A helical minibinder against a bacterial DNA starvation/stationary phase protection protein

The starting design is a 72-residue minibinder that lays its second helix across a mostly helical surface of a bacterial DNA starvation/stationary phase protection protein. All structures and outcomes here are computed, and none has been confirmed by experiment.

Target sequence: MAKQNTTREAVAGKLARALADSYALYMKTHGFHWNVVGPDFQPLHEEFEKQYRELWEAVDEIAERIRALGVFAPGSFADLLELTSISEERGVPVPEEMLRQLVADHEKTLASLREARKTAEAAGDDATVNLMDDRLTVHEKTAWMLRSLLERPAGDGHVAKSVRDQLQAGGGNRPRRAVG

Starting design: MSEESREVIREIRSLEVQVEESRAELARAEAAGGSREAKRAAKDAGVETEFLERKLKILKSYLSRLLRREAQ

Predicted complex (target, then binder):
Amino acid sequence: MAKQNTTREAVAGKLARALADSYALYMKTHGFHWNVVGPDFQPLHEEFEKQYRELWEAVDEIAERIRALGVFAPGSFADLLELTSISEERGVPVPEEMLRQLVADHEKTLASLREARKTAEAAGDDATVNLMDDRLTVHEKTAWMLRSLLERPAGDGHVAKSVRDQLQAGGGNRPRRAVG
Amino acid sequence: MSEESREVIREIRSLEVQVEESRAELARAEAAGGSREAKRAAKDAGVETEFLERKLKILKSYLSRLLRREAQ
């Protein structure tokens, strides 16, 4: 009983950090959606909206998993800010810098999700492992999308010369299709 | 039409093939049944298809702006 509660608290602690990163990322993506300007305004505006809406739903899923473990979820700006590894952006960067920051922030969030997954797996918490796998997939694809947008300088087609490097990174290590 | 526009068109065509292939993979994964592994594969294929479709839309929007600038 007491040892099981300590194990659940350890998993919930890792989930709380992932929640804080996800919430910080949500706020940052939402703010960039408000403020993005320039020739790529419309597609970035729409893409950031899809991203922050997905993050909004995800933070609720993570918080509900923390509650299912018998632990209160952090729900204040102060607590979330203390827990997150993501730095706030207090200005309005140009779109290239917005994308660069979001890529780095998704990588930080992937790290916290992996730590939560590792702890949940060691605890035999399959429900948390499944949720973490779902979150990892979406964050990896989101980071891929954001990197793709960075590689497209205004009017410069020479980014095609790096396609070989991307094919190695983007196509490699996907699990083989699971066959029933 | 500029070389840049031609390169973007080629990328769009390549991406359209990837979308078609990804949609076929999703359909196969959904048809594979209800095991936990099959459901996982279908979810992953669905996410892949969605992101490829979003990238295609963005690239087509970029091409439209590029062609308008070249026409001015």
């Amino acid at each position: 009983m007491a040892k099981q509660n300590t194990t659940r608290e350890a998993v919930a602690g890792k989930l709380a950090r992932a929640l804080a990163d996800s919430y910080a990322l949500y706020m940052k993506t939402h703010g960039f959606h408000w403020n993005v300007v320039g020739p790529d305004f419309q597609p970035l505006h729409e893409e950031f909206e899809k991203q922050y809406r997905e993050l909004w739903e995800a933070v609720d899923e993570i918080a509900e998993r923390i509650r299912a473990l018998g632990v209160f979820a952090p729900g204040s700006f102060a607590d979330l800010l203390e827990l997150t590894s993501i730095s706030e952006e207090r200005g309005v960067p140009v779109p290239e810098e917005m994308l660069r920051q979001l890529v780095a922030d998704h990588e930080k969030t992937l790290a916290s999700l992996r730590e939560a997954r590792k702890t949940a797996e060691a605890a035999g918490d399959d429900a948390t492992v499944n949720l973490m796998d779902d979150r990892l997939t979406v964050h990896e694809k989101t980071a891929w999308m954001l990197r793709s947008l960075l590689e497209r300088p205004a009017g410069d087609g020479h980014v095609a010369k790096s396609v070989r490097d991307q094919l190695q990174a983007g196509g490699g290590n996907r699990p083989r299709r699971a066959v029933g | 039409m500029s070389e840049e526009s031609r390169e973007v068109i080629r990328e769009i065509r390549s991406l359209e093939v990837q979308v078609e292939e990804s949609r076929a993979e999703l359909a196969r994964a959904e048809a594979a049944g209800g095991s936990r592994e099959a459901k996982r594969a279908a979810k992953d294929a669905g996410v892949e298809t969605e992101f490829l479709e979003r990238k295609l839309k963005i690239l087509k929007s970029y091409l439209s702006r590029l062609l308008r600038r070249e026409a001015q």

Early in that helix, binder Arg40 and Lys43 form salt bridges with target Asp134. Midway, binder Phe51, Leu52 and Lys55 cover the area around target Trp144 and Met145. Farther along, binder Ile58 meets target Pro43, Glu47 and Leu149, and binder Arg65 reaches the target loop at Pro39 and Asp40. From the first helix, binder Glu11 pairs with target Arg152.

All mutations are in the binder. Each candidate is made from, and compared with, the working design, meaning the best one so far.

1. Q: Val8, in the first helix, has no steady target contact, while Tyr62, in the second, rests against target Arg152. What does p.Val8Thr/p.Tyr62His do? A: Predicted binding is greatly improved, and this becomes the working design. Thr8 and His62 only graze Arg152, but the binder shifts: its Asp44 gains a hydrogen bond to target Thr137, its Val47 reaches target Val138, and its Ile58 leaves target Glu47. The new seating may explain the gain, though neither mutation can be credited alone.

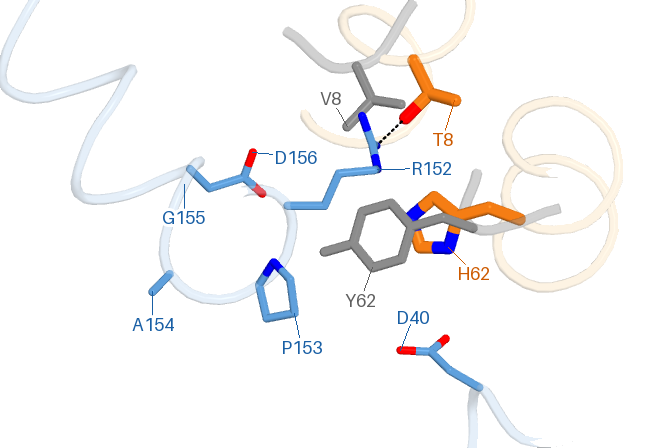
The p.Val8Thr/p.Tyr62His sites, with old side chains in gray, new ones in orange, and target residues including Asp40, Arg152 and Pro153 in blue. In every panel, a dashed line is a polar contact in that particular model; the description keeps to bonds found in a majority of the models.

2. Q: Lys43 pairs with target Asp134. Lys55 lies along target Trp144 and Met145 and hydrogen-bonds to Ser148. How does p.Lys43Asn/p.Lys55Val fare? A: Predicted affinity decreases sharply, and the candidate has no reliable placement from which to read contacts. Asparagine lacks the charge for a salt bridge and valine lacks lysine's reach, so either could be responsible.

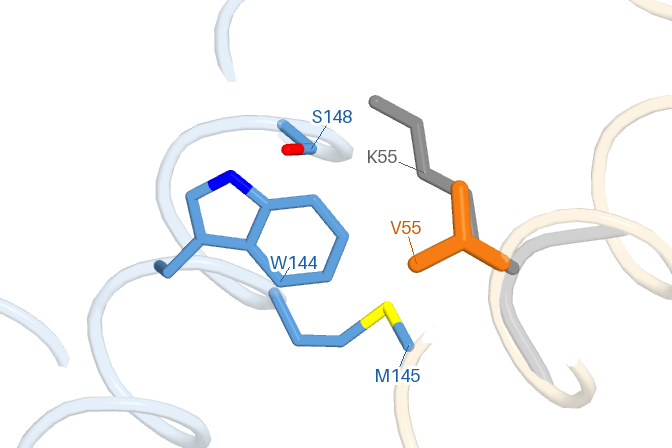
Mutation p.Lys55Val laid onto the working design's pose, beside target Trp144, Met145 and Ser148.

3. Q: Phe51 sits mid-helix against target Lys141, Thr142 and Met145. What follows from p.Lys43Arg/p.Phe51Arg, which also changes a partner of target Asp134? A: Predicted binding is much reduced. How the binder would sit is unclear. Position 43 keeps its charge, so the likelier cause is exchanging an aromatic ring for a positive group beside target Lys141, although the pair does not isolate this.

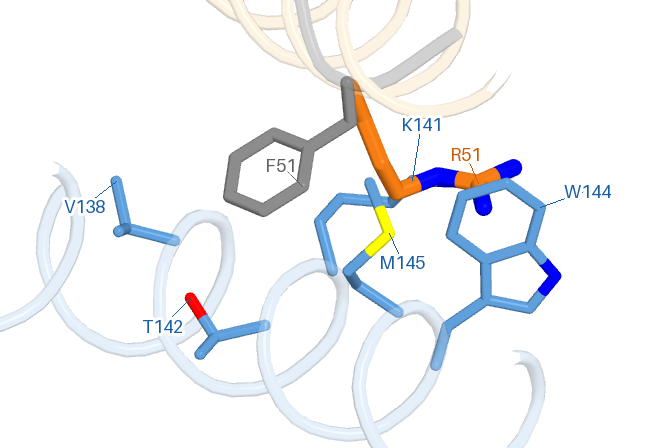
Mutation p.Phe51Arg overlaid on the working design's pose, with target Lys141, Thr142 and Met145.

4. Q: Glu4, near the binder's amino terminus, makes no lasting contact, and Arg65 now forms a salt bridge with target Asp40. What is the effect of p.Glu4Tyr/p.Arg65Phe? A: There is a large decrease in predicted affinity, with no dependable bound arrangement. Phenylalanine cannot pair with a carboxylate, which plausibly loosens this end of the second helix.

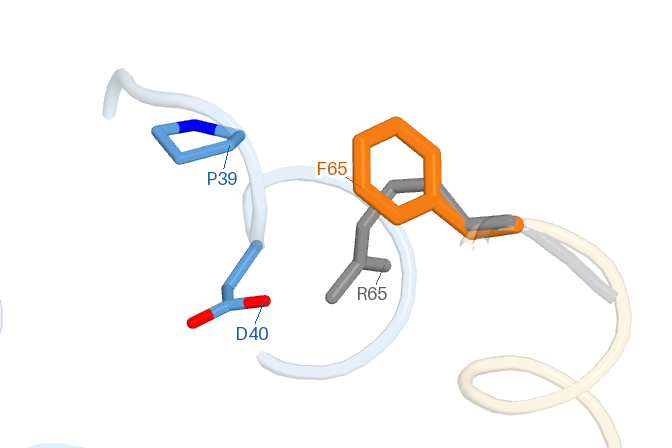
Mutation p.Arg65Phe placed on the working design's pose, near target Pro39 and Asp40.

5. Q: Arg40 hydrogen-bonds to target Asn130, leans on Asp133 and pairs with Asp134. What happens when it changes along with the noncontacting Glu4, in p.Glu4Pro/p.Arg40Lys? A: Predicted binding is strongly reduced, and the binder's position becomes uncertain. Lysine keeps the charge but may not reproduce the hydrogen bonding of arginine's broad guanidinium group. Proline could also disturb the start of the first helix.

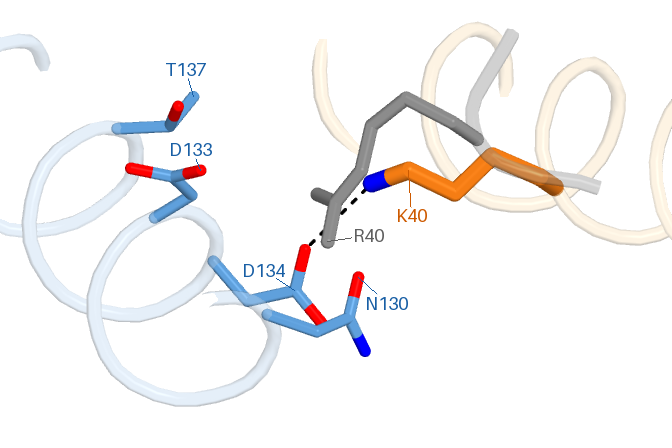
Mutation p.Arg40Lys with target Asn130, Asp133, Asp134 and Thr137.

6. Q: Glu4 has no steady partner, whereas Lys55 spans target Trp144, Met145 and Ser148. Where does p.Glu4His/p.Lys55Thr lead? A: Predicted affinity decreases steeply. No trustworthy complex emerges. Threonine, like valine, is short, branched near the backbone and less suited to a helix, so it probably covers this patch poorly. A contribution from His4 cannot be excluded.

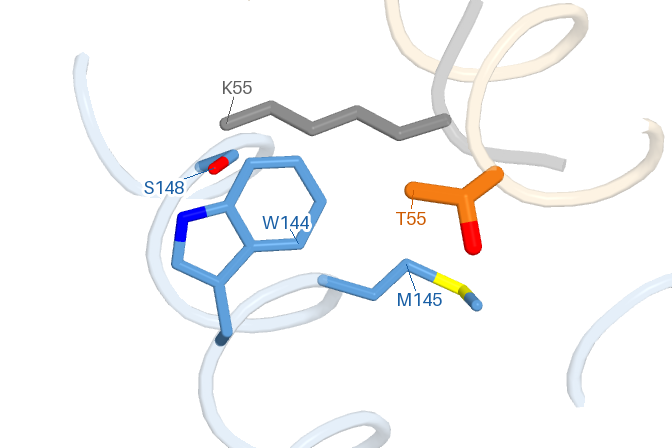
Mutation p.Lys55Thr facing target Trp144, Met145 and Ser148.

7. Q: Thr8 brushes target Arg152, and Phe51 covers target Lys141, Thr142 and Met145. How does p.Thr8Gln/p.Phe51Glu compare? A: Predicted binding is greatly reduced, leaving the contacts unresolved. Although glutamate could in principle pair with Lys141, this site may depend more on a ring lying against methionine and the lysine's hydrocarbon stem. The part played by Gln8 is unknown.

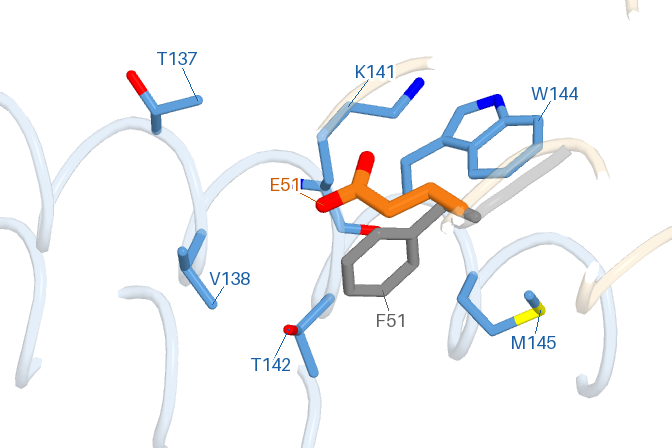
Mutation p.Phe51Glu superimposed on the working design's pose, among target Val138, Lys141, Thr142 and Met145.

8. Q: Lys55 contacts target Trp144, Met145 and Ser148, while His62 just reaches target Arg152. What comes of p.Lys55Arg/p.His62Leu? A: Predicted affinity decreases, so the working design stays. Arg55 keeps Trp144 and Met145 but loses Ser148, and Leu62 settles against Arg152. The binder shifts, bringing its Ser61 onto target Pro43 while losing the bond from Asp44 to target Thr137 and the packing of Val47 against target Thr137 and Val138. Those losses likely outweigh the gains.

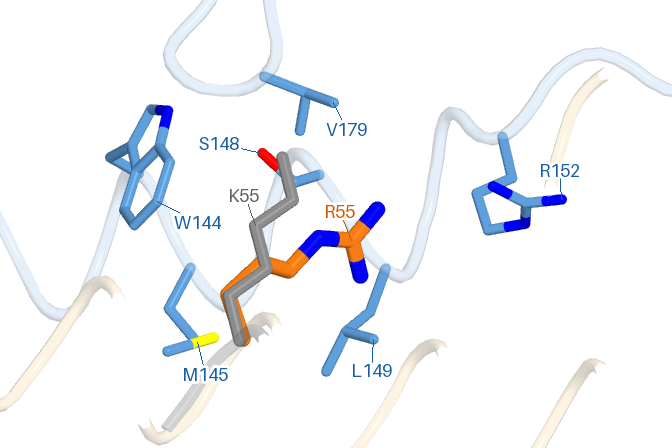
Mutation p.Lys55Arg with target Trp144, Met145, Ser148 and Leu149.

9. Q: Ile58 nestles against target Pro43 and Leu149, and His62 skims target Arg152. What does p.Ile58Arg/p.His62Arg bring? A: A large reduction in predicted binding follows, without a credible docked position. One arginine would put charge into a nonpolar contact and the other would approach the positive Arg152, and either may be costly.

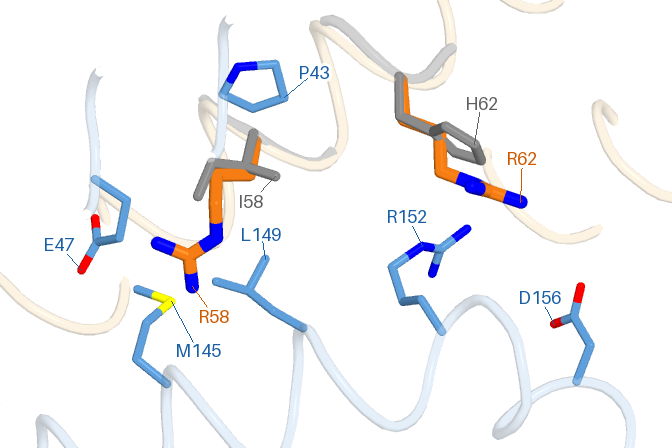
Mutations p.Ile58Arg/p.His62Arg laid onto the working design's pose, near target Pro43, Glu47, Leu149 and Arg152.

10. Q: Glu11 forms a salt bridge with target Arg152, and Val47 fits against target Thr137, Val138 and Lys141. How does the design respond to p.Glu11Ser/p.Val47Tyr? A: Its predicted affinity decreases greatly, and it cannot be placed with confidence. Serine gives up the charge pair, while tyrosine may be too bulky where the helices approach closely.

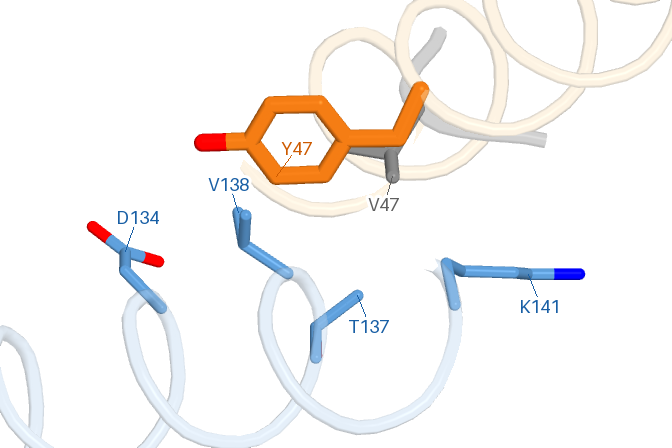
Mutation p.Val47Tyr beside target Thr137, Val138 and Lys141.

11. Q: Glu7, in the first helix, has no regular target contact, and Lys43 pairs with target Asp134. What about p.Glu7Lys/p.Lys43Ser? A: Predicted binding is severely reduced, with no settled interface. Losing the salt bridge is a reasonable explanation, but position 43 does not change alone, and the charge reversal at position 7 may also matter.

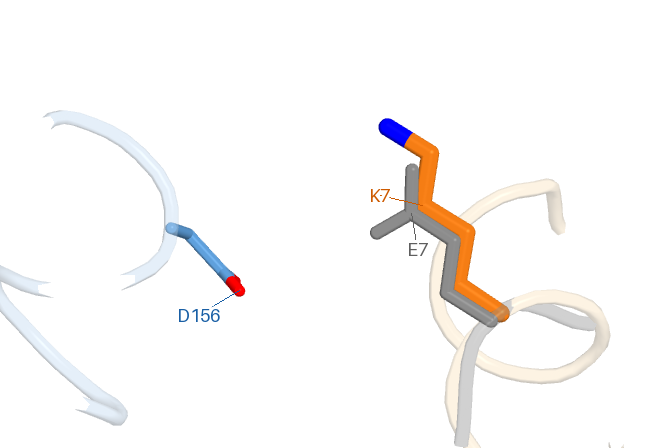
Mutation p.Glu7Lys overlaid on the working design's pose, with target Asp156.

12. Q: Asp44 hydrogen-bonds to target Thr137, and Arg65 pairs with target Asp40. What results from p.Asp44Leu/p.Arg65Lys? A: Predicted affinity decreases by a wide margin, and the bound geometry is in doubt. Leucine's side chain cannot make the hydrogen bond, and lysine, though positive, may engage the target loop less well than arginine.

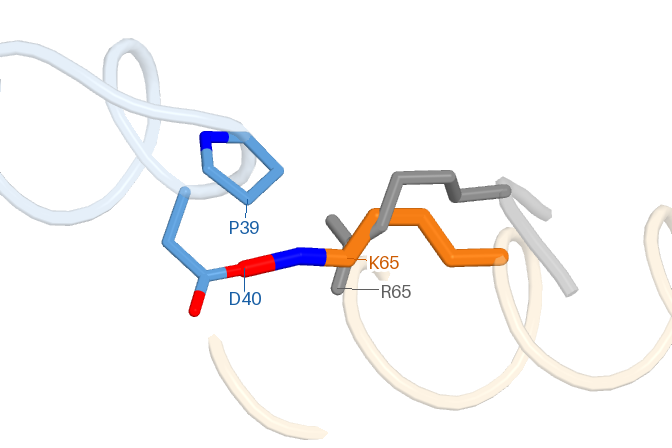
Mutation p.Arg65Lys next to target Pro39 and Asp40.

13. Q: Glu4 lacks a stable contact, while Leu59, in the second helix, lies against target Arg152. How does p.Glu4Lys/p.Leu59Ile turn out? A: Predicted binding is heavily reduced. No reliable complex is available, and the earlier contacts do not readily explain so large an effect. Isoleucine's different branching or the reversed charge at position 4 might contribute.

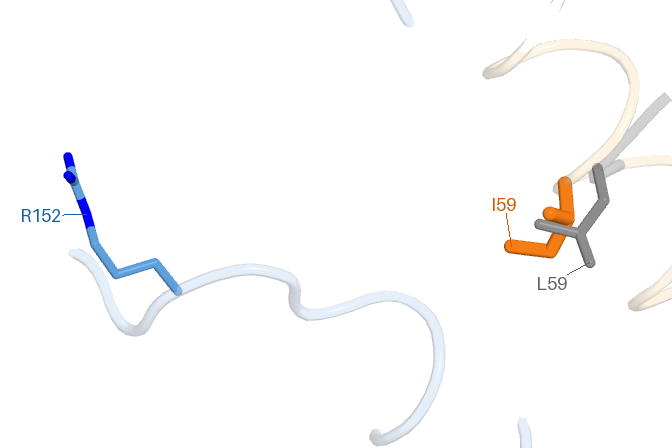
Mutation p.Leu59Ile alongside target Arg152.

14. Q: Glu48 forms a salt bridge with target Lys141, and His62 lightly touches target Arg152. What is the outcome of p.Glu48Lys/p.His62Tyr? A: Predicted affinity decreases substantially, with no well-defined placement. Lys48 would turn an attraction into a repulsion, which is a likely cost. Restoring Tyr62 may also undo part of the first candidate's gain.

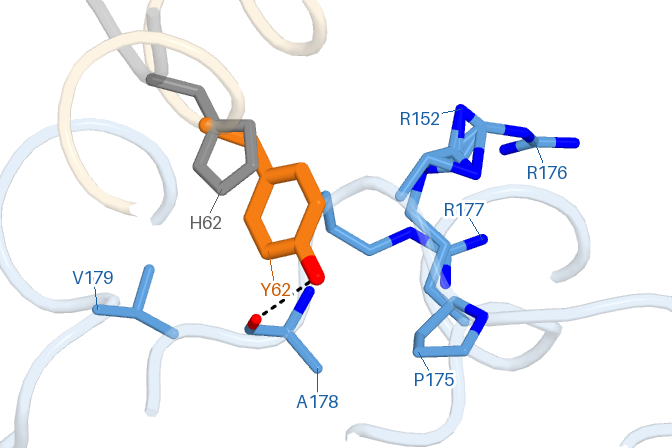
Mutation p.His62Tyr with target Arg152 and the target stretch from Pro175 to Val179.

15. Q: Lys55 runs over target Trp144 and Met145 to bond with Ser148, and His62 grazes target Arg152. What does p.Lys55Tyr/p.His62Leu do? A: Predicted affinity increases greatly, and both mutations enter the working design. Tyr55 covers target Trp144, Met145, Ser148 and now Leu149, and hydrogen-bonds to the Ser148 backbone. Leu62 rests against target Asp40 and Arg152. As the binder shifts, its Ile58 regains target Glu47 and its Arg65 regains target Pro39. Candidate 8 differs only in having Arg55, so tyrosine accounts for the advantage over that variant, probably by combining a broad ring for packing with a polar tip. Leu62's own contribution is not isolated.

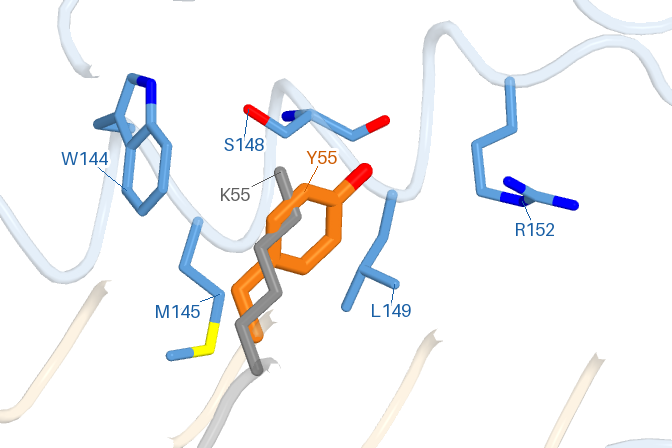
Mutation p.Lys55Tyr among target Trp144, Met145, Ser148 and Leu149.

16. Q: Tyr55 spans the target patch from Trp144 to Leu149, and Ile58 meets target Pro43, Glu47 and Leu149. How does p.Tyr55Leu/p.Ile58Lys fare? A: Predicted binding is sharply reduced, and no convincing arrangement appears. Leucine gives up the ring and its hydroxyl, while lysine may suit Pro43 and Leu149 poorly despite the nearby acid.

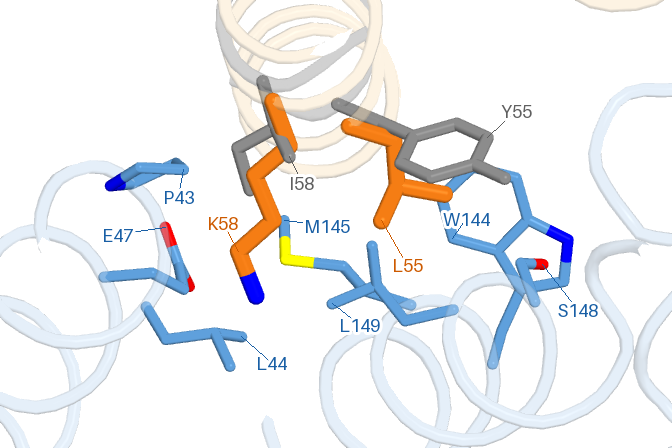
Mutations p.Tyr55Leu/p.Ile58Lys placed on the working design's pose, with target Pro43, Glu47, Trp144, Met145 and Leu149.

The best design of the series is candidate 15, which carries p.Val8Thr/p.Lys55Tyr/p.Tyr62Leu relative to the start. Its predicted binding is greatly improved over the starting design, and its confidently modelled interface includes a hydrogen bond from binder Thr8 to target Arg152.

Final design: MSEESRETIREIRSLEVQVEESRAELARAEAAGGSREAKRAAKDAGVETEFLERYLKILKSLLSRLLRREAQ

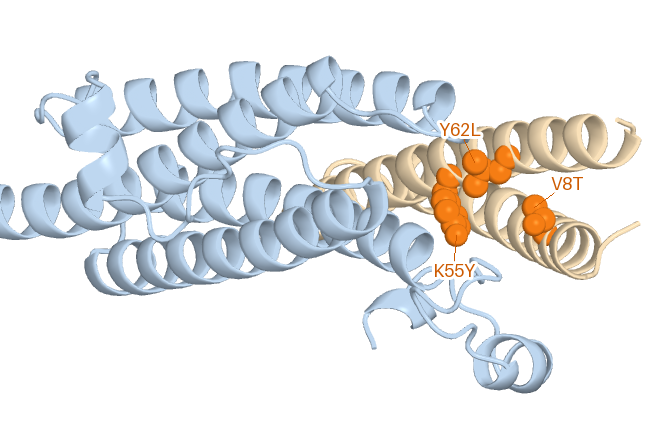
The whole final complex, with the target in pale blue, the binder in pale orange and the side chains that differ from the start as orange spheres.

The predictions favor a helix with a nonpolar middle and charged anchors at its ends. In the middle, they favor aromatic Phe51 and Tyr55 over the target surface from Lys141 to Leu149, flanked by compact Val47 at target Thr137 and Val138, Leu52 at target Trp144, and Ile58 at target Pro43 and Leu149. Around this core, binder Arg40 and Lys43 offer positive charge to target Asp134, as Arg54 does to target Glu47 and Arg65 to target Asp40. Acidic binder residues Asp44, Glu48 and Glu11 meet target Thr137, Lys141 and Arg152 respectively, with binder Leu59 and Leu62 also lying against that arginine.

The predictions disfavor charge at binder positions 51 and 58, short side chains or arginine at 55, bulk at 47, and removal or reversal of the charge pairs. Even exchanges between lysine and arginine appear in candidates with lower predicted affinity. Because the mutations come in pairs, most of these preferences are inferences, and the most directly supported is tyrosine over arginine at position 55.